# A minibinder against a YgiT-type zinc finger protein

Our target is a bacterial YgiT-type zinc finger domain-containing protein, or possibly one domain of it. Its binding site is an exposed strand edge, flanked by a helix and by a loop near the N-terminus. Every structure and binding effect we discuss is computed, and none is measured.

The target sequence: MTDQEQCAFCGNTHLTAKTTRYLHQAQGEMLIVEHVPCIECDFCGEQYFDVQVLKQIEADHQAINEHRKQPARFVKVAVDEFRAA

The starting binder, 63 residues long: HKQQIADELAAALARAEAPAVHRFARRNKKGRRTYDFFVSKRATARERRRIKLTNDIVQKLLD

Predicted complex (target, then binder):
């Protein structure tokens, strides 16, 4: 049990609650969610999200795709092709 | 015993899915030890699915 009171990636014990931008992708669609709570390791920067938060994001994304919820806004995303030299 | 099974499942998840999962022990409304599972931003879809499933089982056992 003690191993999980340290950052699972680097072993540091100092983790800080923050909010961050989260990109959720499902079924070829994207949703940006602002101000998502997470816990960040102060040493290595790895971010961890509560399962309940992720379940809510997934449910919200499904609701948006089914037009039961409107997103706050839409953004344009450029798409490019890689060109080999 | 449900508590022991829940504890063993949480520990097994931590071993199998490290470093994709971080867990925190807490007490539920009945005073039983349970866990909040936190998923790494880098976790794959498979890892996220397994972590969510294990979370549901642990919470159900300790309701």
């Amino acid at each position: 049990m003690t191993d999980q009171e340290q950052c699972a990636f680097c072993g540091n014990t100092h983790l800080t609650a923050k909010t961050t931008r989260y990109l959720h992708q499902a079924q070829g669609e994207m949703l940006i969610v602002e101000h998502v709570p997470c816990i960040e390791c102060d040493f290595c920067g790895e971010q961890y999200f509560d399962v309940q938060v992720l379940k809510q994001i997934e449910a919200d994304h499904q609701a948006i795709n089914e037009h039961r919820k409107q997103p706050a806004r839409f953004v344009k995303v450029a798409v490019d092709e890689f060109r080999a030299a | 015993h449900k508590q022991q099974i829940a504890d063993e499942l949480a520990a097994a998840l931590a071993r199998a899915e490290a470093p994709a999962v971080h867990r925190f022990a807490r007490r539920n409304k009945k005073g039983r030890r349970t866990y909040d599972f936190f998923v790494s931003k880098r976790a794959t879809a498979r890892e996220r699915r397994r972590i969510k499933l294990t979370n549901d089982i642990v919470q159900k056992l300790l309701d």

The binder lays its second strand along the target's Gln47 to Val51, pairing backbone with backbone. Its first strand faces the target's N-terminal loop, and its second helix meets the target's helix. Each candidate makes one replacement in the working design, the best so far, and is judged against it.

## The binder's strands and first helix

We begin with V21A, in the binder's first strand, where valine only grazes the target's Ala8. Computed binding goes down sharply, and no reliable bound arrangement emerges. So faint a contact hardly explains this. Valine favors strand conformations, so it may be supporting the binder's own fold.

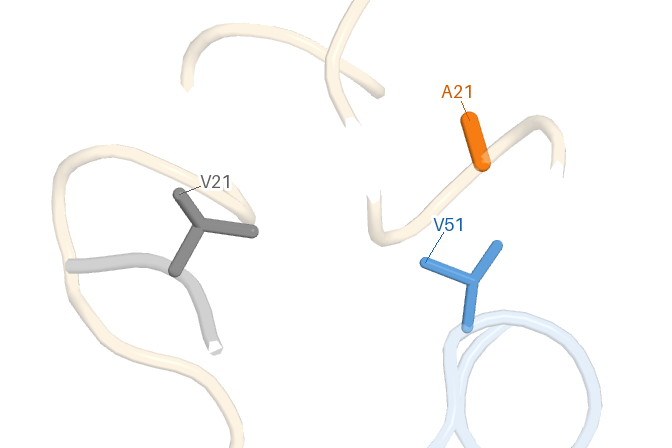
V21A, overlaid on the earlier pose near target Val51, with the old side chain gray, the new one orange and target residues blue. Throughout, dashed lines are the polar contacts of just the one model drawn; a bond that most other predictions lack is treated as absent in the text.

D7I puts isoleucine in the first helix, where aspartate brushes the target's Met1. This is predicted to be very damaging, leaving the binder's placement uncertain. The contacts offer little explanation, though exchanging a charge for a greasy group could unsettle the binder itself.

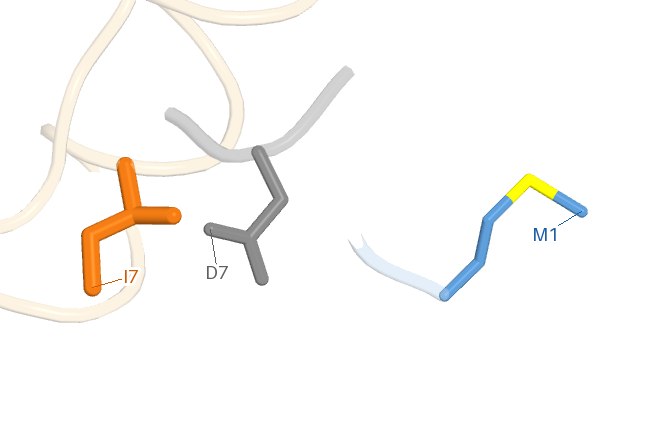
D7I, shown with the target's Met1.

Now take S40D, in the second strand. Serine hydrogen-bonds to the target's Glu46 and rests against its Tyr48. The modelled interface deteriorates severely, with no dependable complex to inspect. Aspartate probably turns a hydrogen bond into repulsion between neighboring acids.

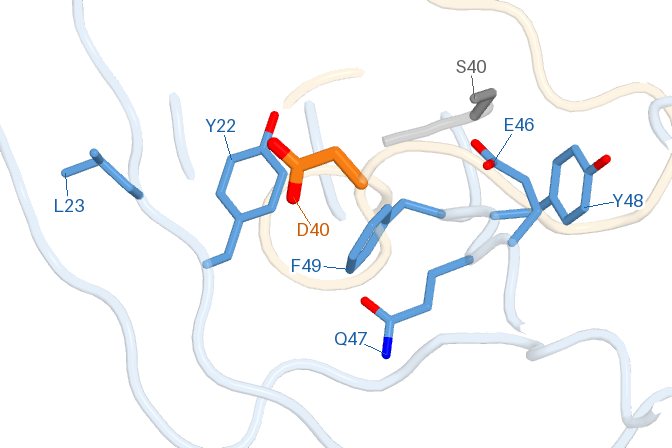
S40D on the earlier pose, among target residues including Glu46, Gln47 and Tyr48.

On the same strand, F37K replaces a phenylalanine whose backbone hydrogen-bonds to that of the target's Val51. The candidate is a far poorer predicted binder and finds no convincing fit. Lysine has the same backbone groups, so the ring may be what holds this stretch in position.

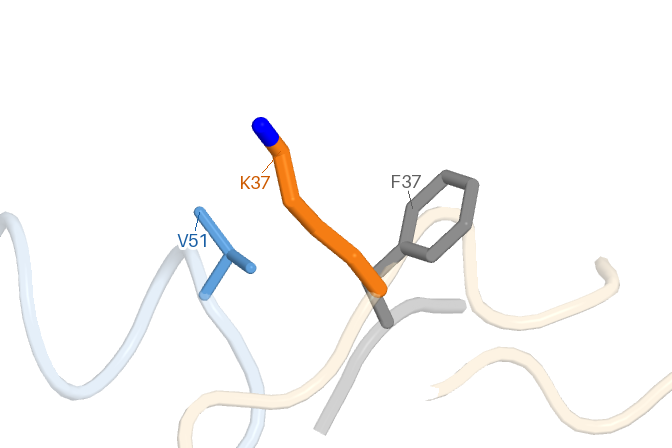
F37K beside the target's Val51.

Back in the first strand, F24R exchanges a phenylalanine that leans on the target's Ile39. The modelled interface improves, and this becomes the working design. Arginine keeps the Ile39 contact and adds packing and a salt bridge with the target's Glu5. That charge pairing plausibly outweighs the contacts lost between binder His22 and target Cys7, and between binder Tyr35 and target Met1.

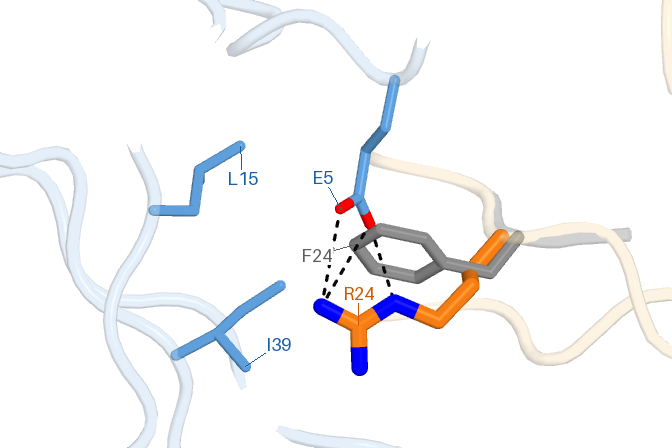
F24R with the target's Glu5, Leu15 and Ile39.

F37G removes the whole side chain from the backbone partner of the target's Val51. It is expected to hurt badly, and the binder cannot be placed with confidence. Glycine's flexibility may loosen the strand, but what it shares with lysine is the missing hydrophobic ring.

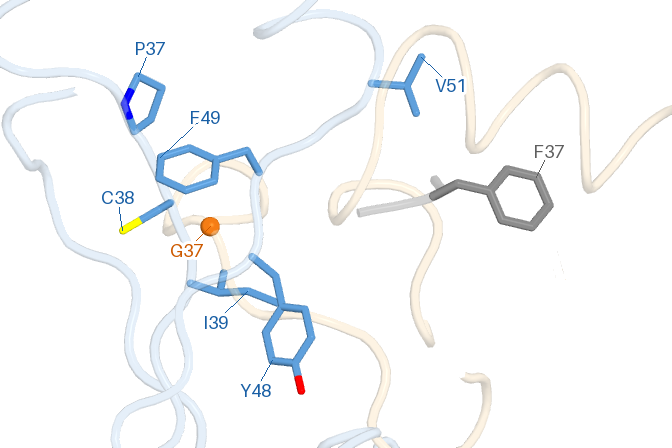
F37G on the earlier pose, with target residues including Ile39, Tyr48, Phe49 and Val51.

## The target's helix and strand edge

K52Y takes us to the binder's second helix, where lysine forms a salt bridge with the target's Glu58. Computed binding goes up, and we carry Tyr52 forward alongside Arg24. Tyrosine lies against the target's Val51, Leu54, Lys55 and Glu58, hydrogen-bonding to the last, while binder Lys41 gains a hydrogen bond to the backbone of target Arg21. The new contacts need not be the cause, however. Simply removing a positive charge near the target's Lys55 may be what helps.

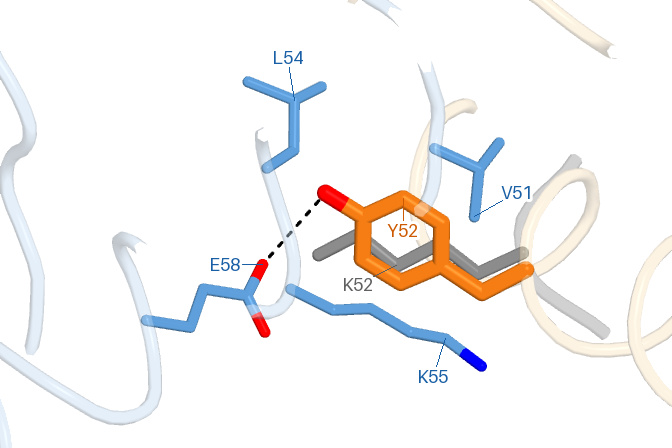
K52Y facing the target's Val51, Leu54, Lys55 and Glu58.

S40D comes up again in this new background, replacing the serine that meets the target's Glu46 and Tyr48. Once more it is predicted to be highly damaging, with no trustworthy placement. The replacements elsewhere apparently cannot offset an acid next to Glu46.

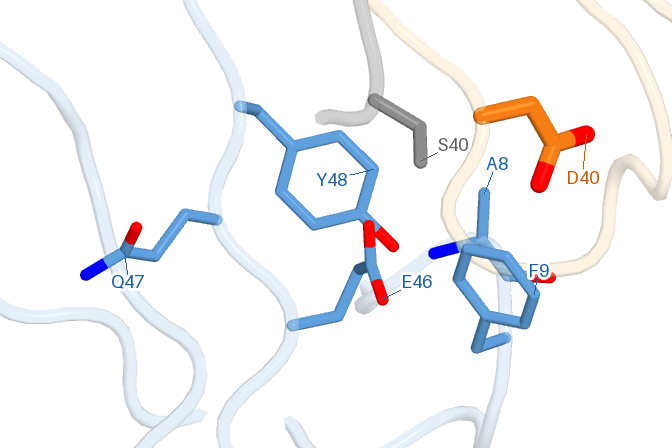
S40D overlaid on the earlier pose, near target residues including Phe9, Glu46 and Tyr48.

Just past the second strand comes K41Q. Lysine hydrogen-bonds to the target's Gln47, including backbone to backbone, reaches the backbone of its Arg21, and lies along its Gln47 and Phe49. Computed binding goes down steeply, and the complex is left undefined. Glutamine is shorter and neutral, so reach, charge or both probably matter here.

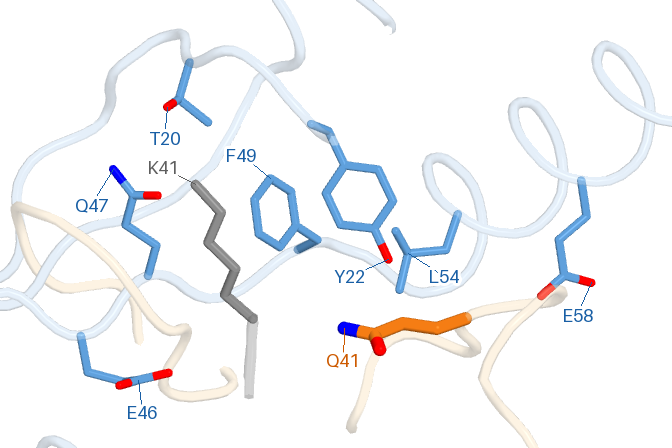
K41Q on the earlier pose, with target residues including Glu46, Gln47, Phe49 and Glu58.

F38H alters the middle of the second strand, where phenylalanine nestles among the target's Ile39, Tyr48, Phe49 and Asp50. We get a much poorer predicted binder, without a credible docked position. Histidine is smaller and more polar, and likely a poor cover for this largely hydrophobic patch.

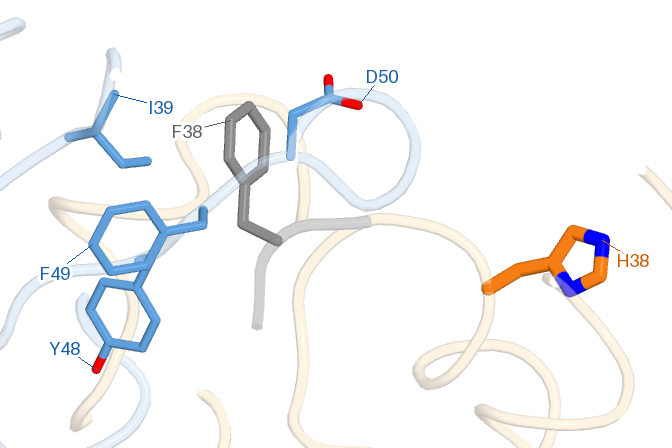
F38H overlaid on the earlier pose beside the target's Ile39, Tyr48, Phe49 and Asp50.

In the second helix, R48L replaces an arginine that skims the target's Tyr22 and Leu54. The modelled interface deteriorates. Leucine makes only glancing contact with the target's Leu54 and Glu58. Binder Ser40 gains packing against target Glu46, but binder His22 loses target Leu15, and binder Lys41 loses its bond to target Arg21. The cost may lie in these small shifts across the site.

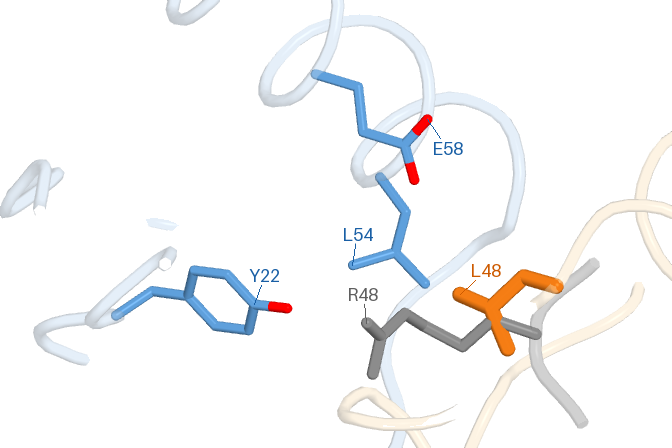
R48L with the target's Tyr22, Leu54 and Glu58.

## From the target's N-terminal loop across to its helix

R24Y puts a ring where the first strand's arginine touches the target's Ile39 and pairs with its Glu5. The replacement is expected to hurt. Tyrosine retains the Ile39 contact, but the salt bridge goes, as does a hydrogen bond from binder His22 to Glu5. Like the original phenylalanine, it lacks the positive charge that seems to suit this spot.

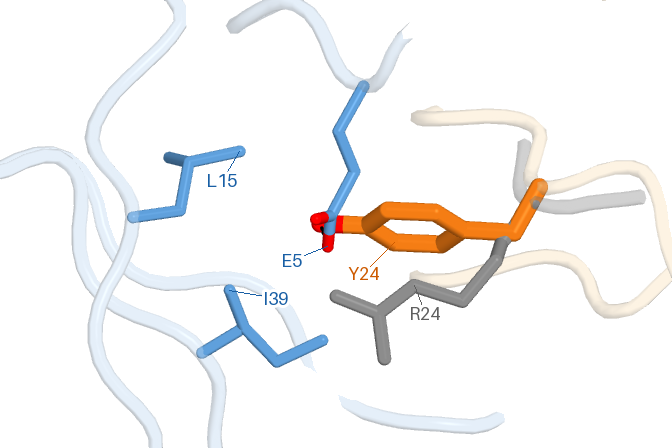
R24Y near the target's Glu5, Leu15 and Ile39.

V39A trims a second-strand valine that pairs its backbone with the target's Phe49 and presses on its Leu54. The predicted damage is large, and no clear binding mode remains. Alanine could make the same backbone bond, which points to lost hydrophobic bulk or a weaker preference for strands.

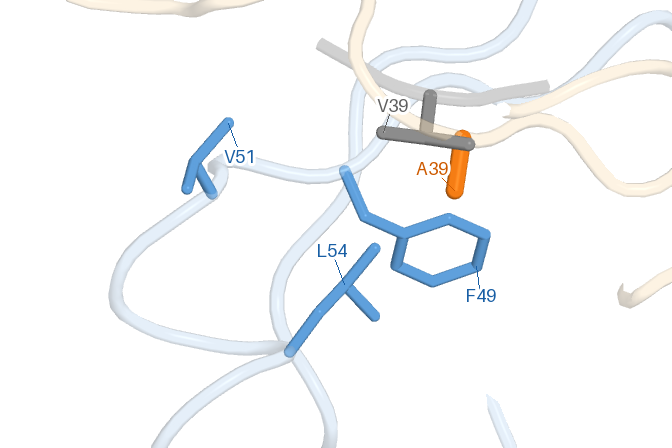
V39A with the target's Phe49, Val51 and Leu54.

In the loop before the first strand, P19V replaces a proline seated against the target's Ala8 and Phe9. The modelled interface deteriorates drastically, leaving the binder's position in doubt. Valine is also hydrophobic, so proline's shape and its restraint on the backbone are probably what count.

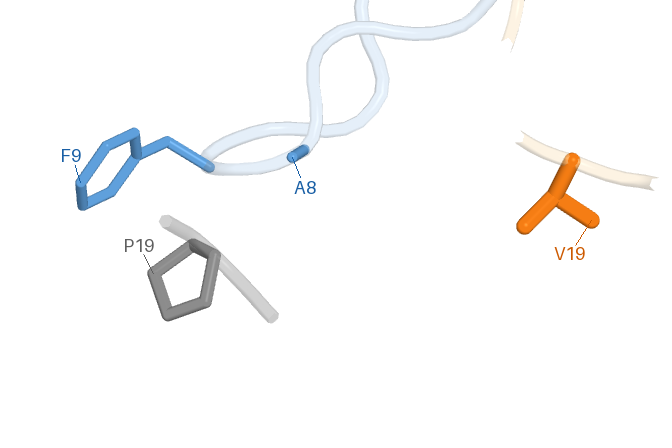
P19V on the earlier pose, next to the target's Ala8 and Phe9.

D56E lengthens the second-helix acid that forms a salt bridge with the target's Lys55. It is predicted to be tolerated, with essentially no change, and the working design keeps aspartate. Glutamate has no lasting target contact, while binder His22 gains packing against target Gln6. The salt bridge may be worth little, as is common for charge pairs exposed to water.

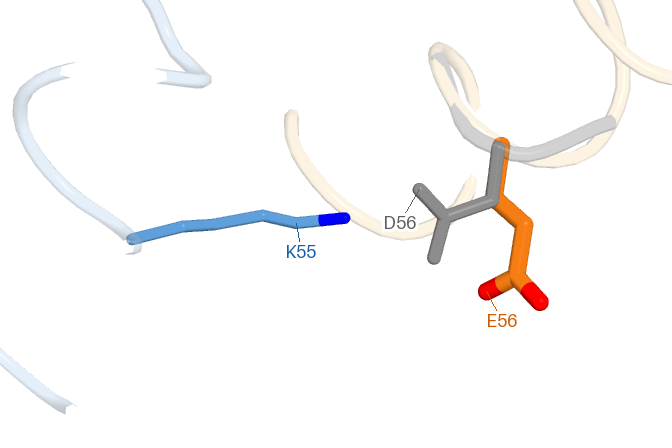
D56E opposite the target's Lys55.

R23I changes a first-strand arginine that only just reaches the target's Glu5. The candidate is a far better predicted binder and becomes the working design. Yet isoleucine makes no persistent contact with the target, and binder His22 loses its contact with target Leu15, so the contacts do not explain the gain. Perhaps this beta-branched residue steadies the strand that presents His22 and Arg24.

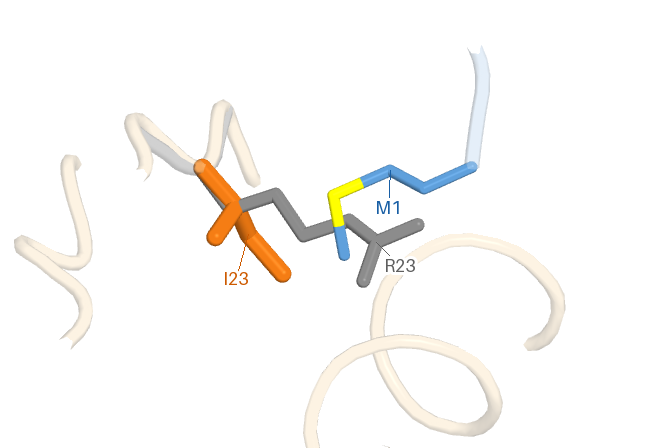
R23I, shown with the target's Met1.

A10Y adds bulk in the first helix, where alanine has no regular contact with the target. Computed binding goes down. Tyrosine brushes the target's Met1, and binder His22 regains target Leu15. Neither accounts for the decline, though a large ring might crowd the binder's own packing.

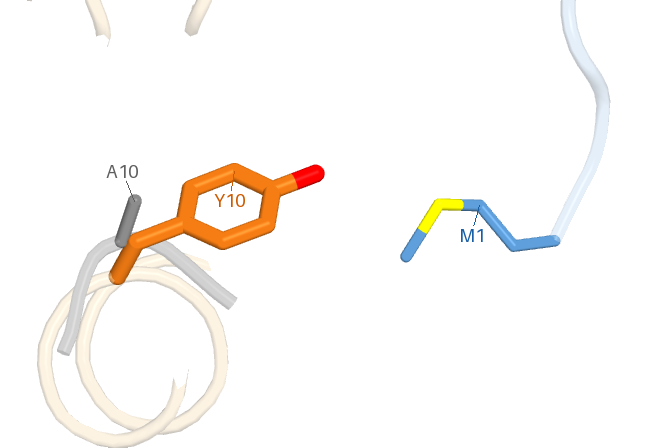
A10Y near the target's Met1.

R24A cuts back the arginine that, in the working design, lies against the target's Glu5 and pairs with its charge. The result is a poorer predicted binder. Alanine scarcely reaches Glu5, and binder Arg26 takes over the salt bridge. That substitute appears insufficient, suggesting that the charge is best delivered from position 24.

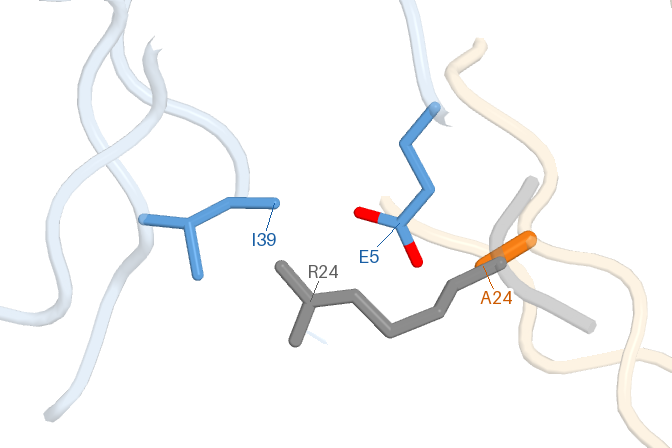
R24A with the target's Glu5 and Ile39.

Y52S shrinks the second-helix tyrosine that covers the target's Val51, Leu54, Lys55 and Glu58 and hydrogen-bonds to Glu58. Computed binding stays about level, and the working design retains tyrosine. Serine merely grazes Val51 and Lys55, so the ring's broad contact seems dispensable. This fits the idea that the earlier gain at this position comes from removing lysine.

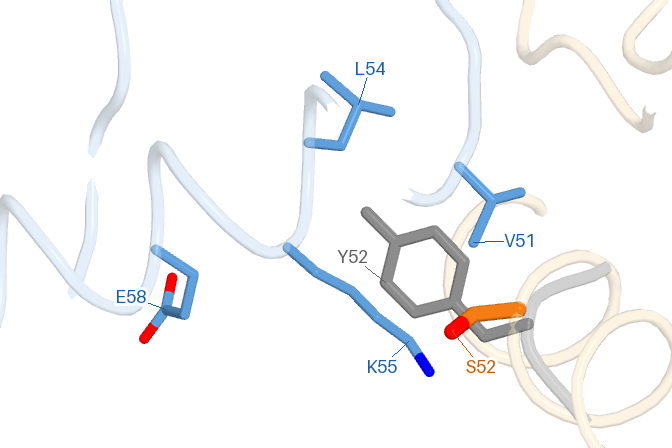
Y52S facing the target's Val51, Leu54, Lys55 and Glu58.

## What this target wants

The best design overall carries R23I/F24R/K52Y. It is a far better predicted binder than the start, and its interface is modelled with confidence.

Its sequence: HKQQIADELAAALARAEAPAVHIRARRNKKGRRTYDFFVSKRATARERRRIYLTNDIVQKLLD

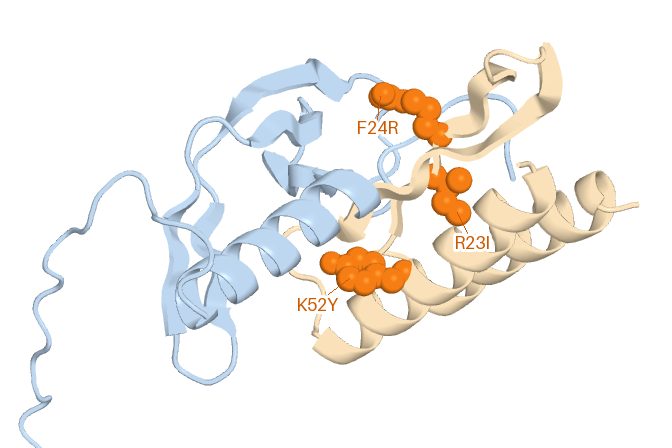
The whole final complex, with the target pale blue, the binder pale orange and the side chains of R23I/F24R/K52Y as orange spheres.

The predictions favor a binder strand paired with the target's exposed edge and furnished with hydrophobic side chains: Phe37 where the backbone meets target Val51, Phe38 over the target's Ile39 and Tyr48, and Val39 against its Leu54. Next they favor a small, neutral hydrogen-bond donor, Ser40, beside target Glu46, and the long, positive Lys41 along target Gln47 and Phe49.

On the loop side, the preference is for binder Pro19 against the target's Ala8 and Phe9, and binder Arg24 paired with its Glu5. Beta-branched residues at binder positions 21 and 23 are favored despite little or no target contact, possibly because they support the strand. In the binder's second helix, arginine is preferred to leucine at 48, neutral tyrosine and serine do about equally well at 52, and either acid serves at 56.

The predictions argue against an acid at binder position 40, smaller or more polar side chains at 37 through 39, and loss of the positive residue at 24 or 41. They also disfavor isoleucine at 7 and tyrosine at 10, so even positions that hardly meet the target need care.